# Mutating a minibinder against a Gluconobacter HutD family protein

The target was a HutD family protein from Gluconobacter, possibly a single domain of it.

Target sequence: MSIRHIRLPTVSASPWKNGAGTTRLLTEQPEWRLSVASITQPARFSSFAGLFRQMGLLTGNGVRLFPVSGAPPLLLDQPGSVIRFSGDLPLTGAPLNGPVDVLNLMRPDGSTGPDLTAITPENLPSDALLGFIAVDGHWDVTTKEQHYTLAPGDILLSEIPFKLTVLKAGQIAYAVT

Starting binder: MKTSKEIVNEIFDAVVELIDKYPGRQPGRISELLELIYKAKKSGMKKDLIAEAKARLKALKEAVANA

Folding the sequences together gives this model.
Amino acid sequence: MSIRHIRLPTVSASPWKNGAGTTRLLTEQPEWRLSVASITQPARFSSFAGLFRQMGLLTGNGVRLFPVSGAPPLLLDQPGSVIRFSGDLPLTGAPLNGPVDVLNLMRPDGSTGPDLTAITPENLPSDALLGFIAVDGHWDVTTKEQHYTLAPGDILLSEIPFKLTVLKAGQIAYAVT
Amino acid sequence: MKTSKEIVNEIFDAVVELIDKYPGRQPGRISELLELIYKAKKSGMKKDLIAEAKARLKALKEAVANA
């Protein structure tokens, strides 16, 4: 079982019908999927009934998500933060002060994982991972298989949990755990 | 008779409909109006913010339809 080293720009971007963004699918597993959305203007997001969504900030200044009337908007504008919400929620997203790239993890409602978590020099991974997404800074890491130097946008993914040891920390990454 | 909350919700629904109907048109005006709607909701529906949102929605409708 091997770890996939992915460089985000090499992943095919699928444009949205409304022209406001693209989606890059990173992995699709029976019980979860991970993608990157690039959002350039206000747009309606697709609903994903029965799925739980977790979103992290990769590039840009953030996005505000406006659910149907009566619900408070969600804000994703802090590097290393994660927002979590029901995929049933109809949403309109508005990028803040320019385009934004966001990480999107979805899994069935009621399932027990995986989850998107922030990694910083103060909070390094201690358990096995399914993924490691470098966001800010360069990360020197080892796995049982090899050593990697990960720049922003470099991603390690596996279908089987793997141990990752940080030799030299960057500033921000996300783990799938 | 419509409440302030109902008026703001109608403005929001209209903005969403314009995004769907006129994709890519007037993204700056749409972003500003969405932020104004957010501000109105946070402020407890202050009347001056609602009036501004109504005026901006009217201008947005004209701008997206005429482009």

All structures here were computer models, and the effects on binding were predicted from them rather than measured.

## The contacts around target Arg44, Phe66 and Pro42

D20W+G24H was predicted to weaken binding relative to the starting design. Asp20, in the binder's first helix, had formed a salt bridge with target Arg44, while loop residue Gly24 only grazed target Asn18 and Gln41. The variant could not be placed reliably on the target. Tryptophan cannot supply the negative charge, which may explain the result, although replacing a flexible glycine could also have mattered.

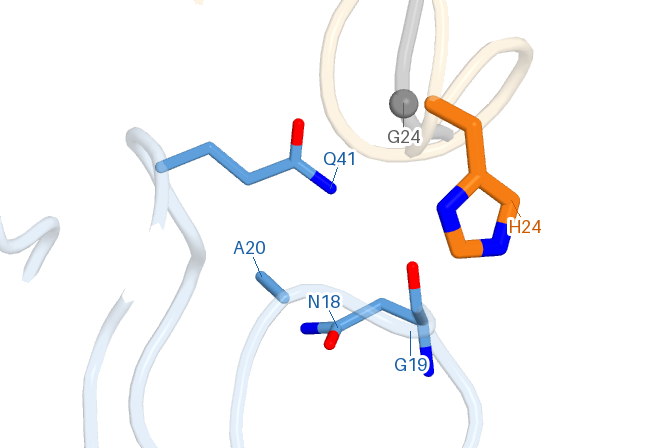
G24H overlaid on the earlier pose near target Asn18 and Gln41, with the old residue in gray, the new side chain in orange and target residues in blue. Here and below, any dashes link polar atoms that lie close in one sampled model; some don't hold up in repeat predictions, and the text doesn't count them.

F12L+L34F also weakened predicted binding. Binder Phe12 and Leu34, from the first and second helices, had both rested against target Phe66. Swapping them left no dependable pose, suggesting that this patch needed particular shapes as well as hydrophobicity.

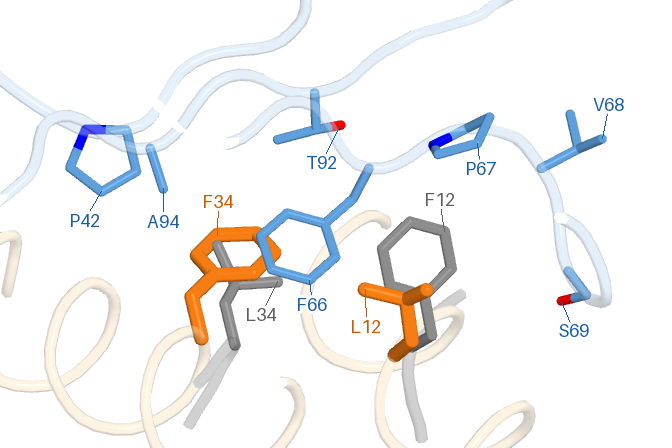
F12L and L34F with target Pro42, Phe66, Val68 and their neighbors.

S31M alone was predicted to weaken binding. Ser31, in the binder's second helix, had made only glancing contact with target Pro42. Perhaps the longer methionine lacked room, but its placement was too uncertain to tell.

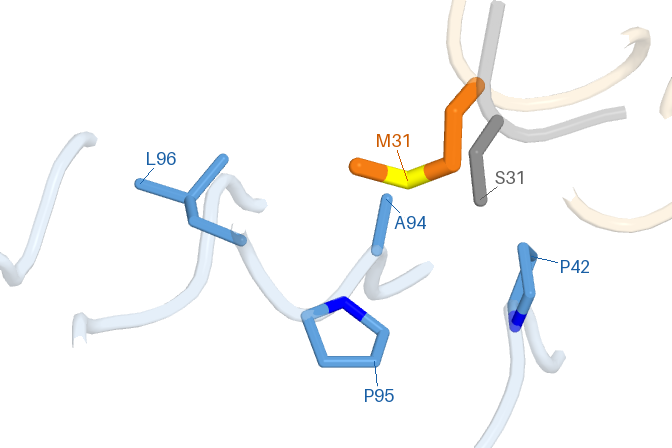
S31M beside target Pro42, Ala94, Pro95 and Leu96.

With F12Q+G24A+S31M, modelled binding again weakened. No convincing complex emerged. Polar glutamine removed the binder ring that had met target Phe66, a plausible cost, but the variant also altered the loop glycine and included the already unfavorable S31M.

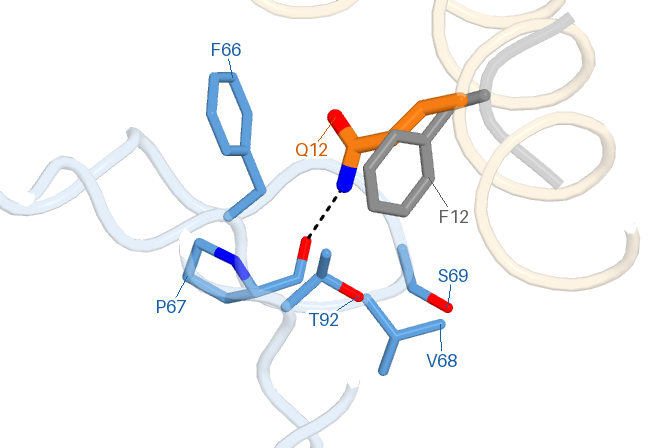
F12Q near target Phe66, Pro67, Val68 and Ser69.

D20E+L34I was predicted to weaken binding greatly, and gave no trustworthy pose. Glutamate keeps the charge that faced target Arg44 but reaches further, while isoleucine branches closer to the backbone than the leucine that met target Phe66. Geometry therefore seemed important at one or both sites. The starting binder remained the best design so far.

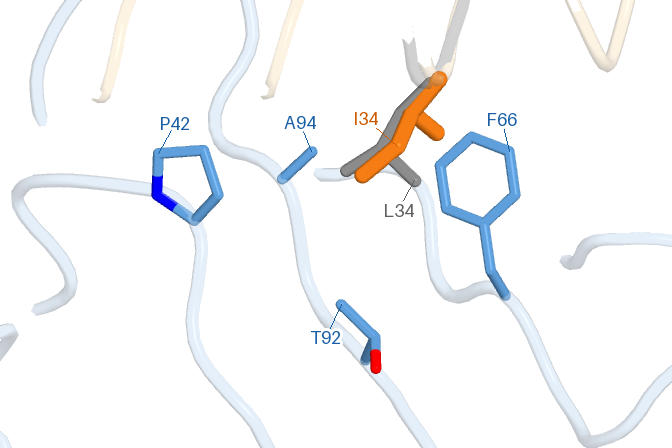
L34I superimposed on the earlier pose, with target Pro42, Phe66, Thr92 and Ala94.

## The target's Ser69 loop and the binder's first helix

N9Q strengthened predicted binding greatly and gave the best design so far. In the binder's first helix, Asn9 had simply leaned on target Ser69, whereas Gln9 hydrogen-bonded to its backbone, probably thanks to the extra methylene. Binder Phe12 gained contact with target Val68 and Gly70, and binder Val16 with target Val68, although binder Tyr38 lost target Phe66.

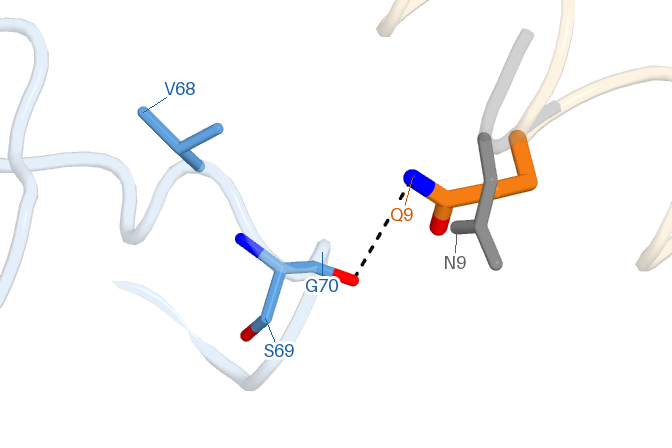
N9Q alongside target Val68, Ser69 and Gly70.

Built on that design, Q9D+I19L+Y38L left predicted binding essentially unchanged and was not kept. Binder Asp9 touched target Ser69 but hydrogen-bonded to the backbone of target Gly70, while binder Lys41 lost its own bond there. First-helix Leu19 kept isoleucine's contact with target Pro42 but not Ala43. Second-helix Leu38 met target Arg64 and Pro73, as tyrosine had. Gains and losses may have cancelled.

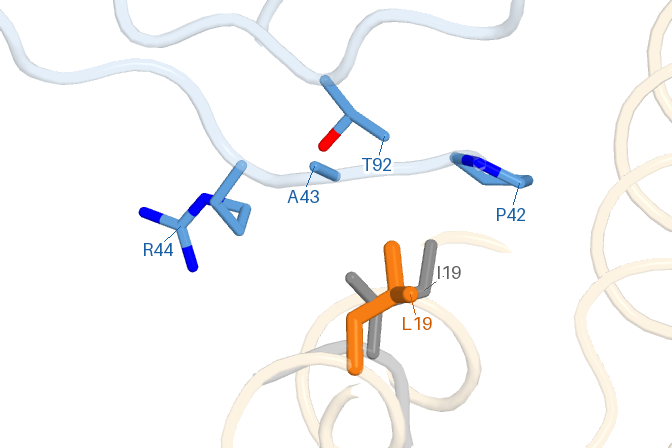
I19L with target Pro42, Ala43, Arg44 and Thr92.

For D20L+I30Y+K41S, the prediction was much weaker binding. The binder gave up the carboxylate paired with target Arg44 and the lysine bonded to the backbone of target Gly70, while second-helix Ile30, against target Pro42, became a bulkier tyrosine. Any of these could have hurt, and there was no reliable pose to inspect.

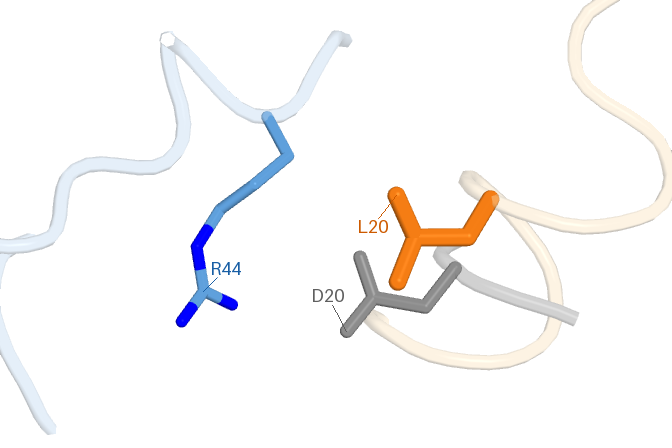
D20L and target Arg44.

Q9D+I19M+S31N was predicted to weaken binding. Binder Asp9 again bonded to target Gly70, and the bond from binder Lys41 again disappeared. Yet Met19 added target Thr92 to isoleucine's contacts, and binder Asn31 met target Pro42 and hydrogen-bonded to the backbone of target Pro95. These contacts did not explain the decline, and the N9Q variant stayed the best design so far.

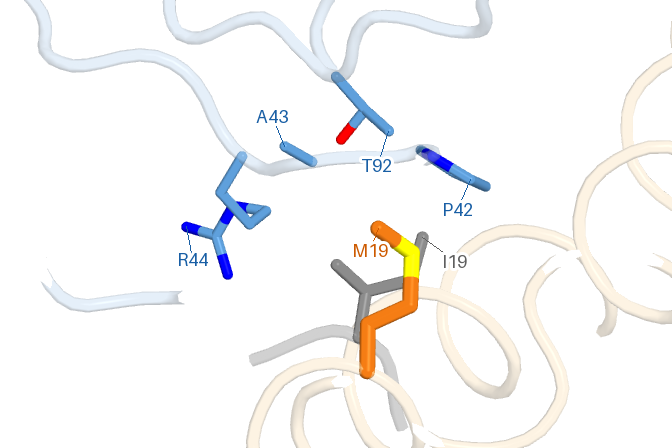
I19M among target Pro42, Ala43, Arg44 and Thr92.

## The target strand carrying Arg64 and Phe66

D13F+Y38T+R56L strengthened modelled binding and was carried forward. In the first helix, Asp13 had only brushed target Val68, whereas Phe13 lay against target Ser69. Binder Thr38 merely skimmed target Arg64 and Phe66, giving up tyrosine's packing against target Arg64 and Pro73. Position 56, in the third helix, had no consistent target contact before or after.

Binder Leu34 gained target Pro42, but the hydrogen bonds from binder Gln9 and Lys41 were lost, and binder Lys42 came near the similarly charged target Arg64. New hydrophobic packing may have outweighed these costs, though no mutation could be credited individually.

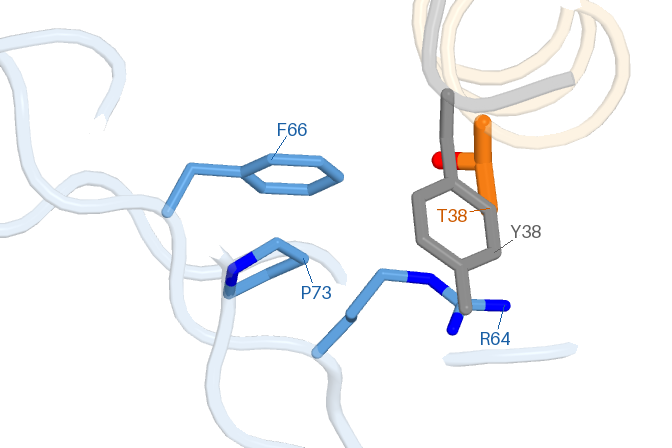
Y38T next to target Arg64, Phe66 and Pro73.

A large drop in predicted binding followed D20W+G24T+L34Y. The binder again lacked its acidic partner for target Arg44 and its loop glycine, and a larger, more polar tyrosine replaced the leucine touching target Pro42 and Phe66. Lost charge pairing and crowding were plausible causes, but the bound arrangement was unresolved.

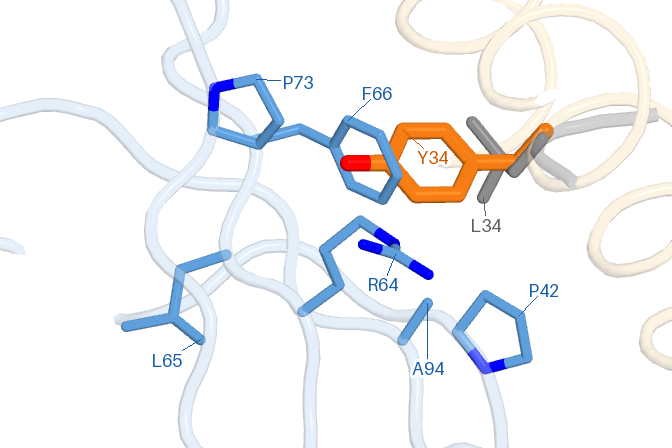
L34Y laid over the earlier pose, near target Pro42, Arg64 and Phe66.

F12I+T38Y was likewise predicted to weaken binding sharply, with no credible pose. Binder Phe12 had spanned target Phe66, Val68 and Gly70, a surface that the smaller isoleucine might not cover. Tyrosine had been accommodated at binder position 38 earlier, making F12I the likelier cause, though it was not tested alone.

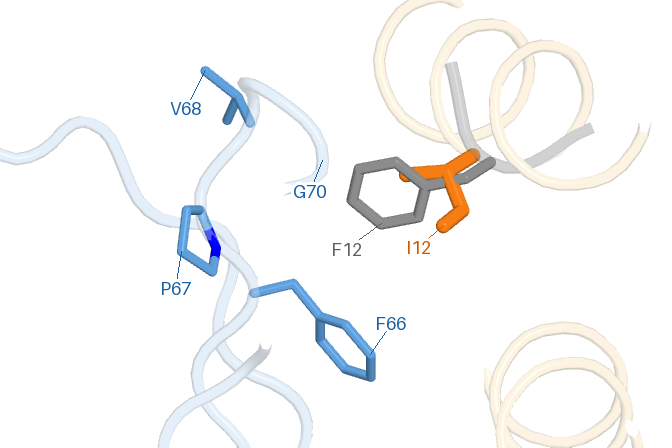
F12I mapped onto the earlier pose, with target Phe66, Pro67, Val68 and Gly70.

Q26F+T38V was predicted to strengthen binding, and became the best design so far. Valine has a methyl where threonine has a hydroxyl, and binder Val38 settled against target Arg64 and Phe66, which Thr38 had hardly reached. A nonpolar group plausibly suited the aromatic ring and arginine's aliphatic stem. Binder loop position 26 made no lasting target contact with either residue, but an indirect contribution remained possible.

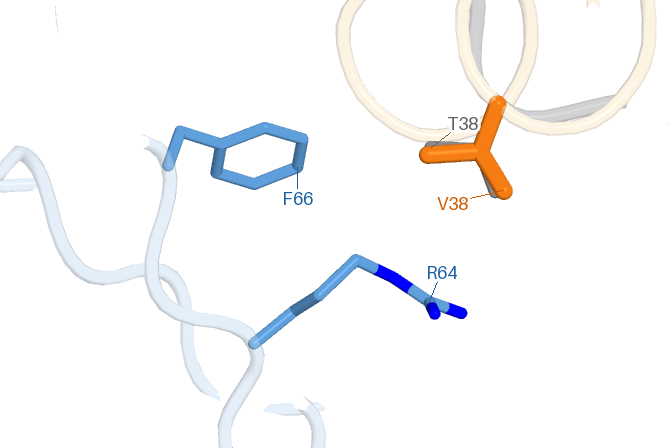
T38V with target Arg64 and Phe66.

## The target loops at Asn18, Gln41 and Pro42

I19F+P27K+K41R weakened predicted binding severely. Binder Ile19 had fitted against target Pro42, Ala43 and Thr92, second-helix Pro27 had met target Gln41, and binder Lys41 had only grazed target Gly70. The new contacts were uncertain, but a rigid ring may have crowded the first site, or losing proline may have altered the start of the helix.

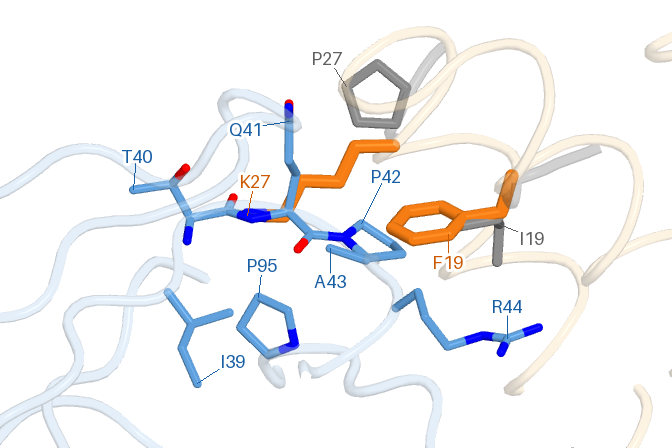
I19F and P27K overlaid on the earlier pose, around target Gln41, Pro42 and Ala43.

P23K+I30K+L34Y was also expected to weaken binding greatly, and was not kept. Binder loop residue Pro23 had touched target Asn18, while binder Ile30 and Leu34 had met target Pro42 and Phe66, respectively. No well-defined complex resulted, possibly because charged or bulky side chains replaced compact nonpolar ones.

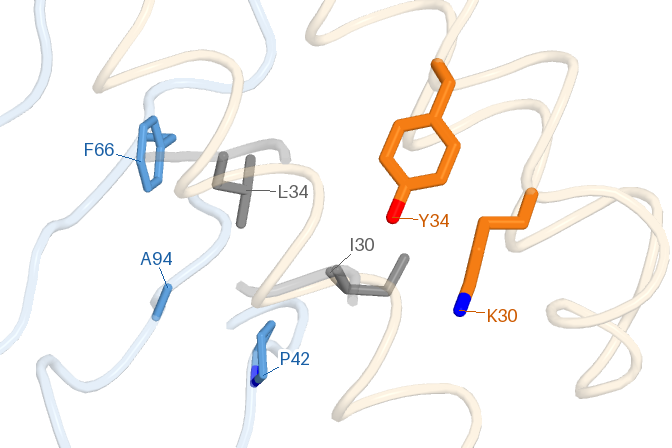
I30K and L34Y superimposed on the earlier pose, with target Pro42, Phe66 and Ala94.

## The whole interface

The best design overall carried N9Q+D13F+Q26F+Y38V+R56L and was predicted to bind far more strongly than the start. Its interface was modelled with confidence and again included the hydrogen bond from binder Gln9 to target Ser69.

Final sequence: MKTSKEIVQEIFFAVVELIDKYPGRFPGRISELLELIVKAKKSGMKKDLIAEAKALLKALKEAVANA

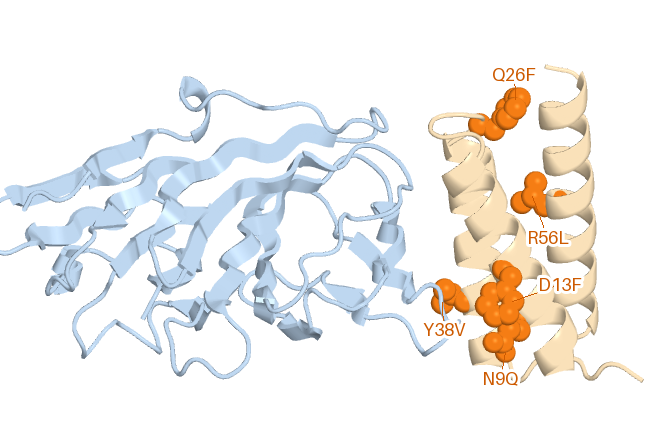
The final complex, with the target in pale blue, the binder in pale orange and side chains that differ from the start as orange spheres.

The predictions favored a closely fitted hydrophobic face on the binder: aromatic Phe12 and aliphatic Leu34 against target Phe66, Ile19 and Ile30 against target Pro42, and prolines 23 and 27 beside target Asn18 and Gln41. Flanking that face, they favored Gln9 reaching the backbone of target Ser69 and a short, acidic Asp20 paired with target Arg44. Binder Phe13 and a small, nonpolar Val38 were favored too, though only in combinations. Binder Val16, against target Val68, and binder Glu35, paired with target Arg64, were never varied.

The predictions disfavored methionine at binder position 31 and every combination that replaced Phe12, Asp20, Ile30, Leu34 or either interface proline, even when the mutations were conservative.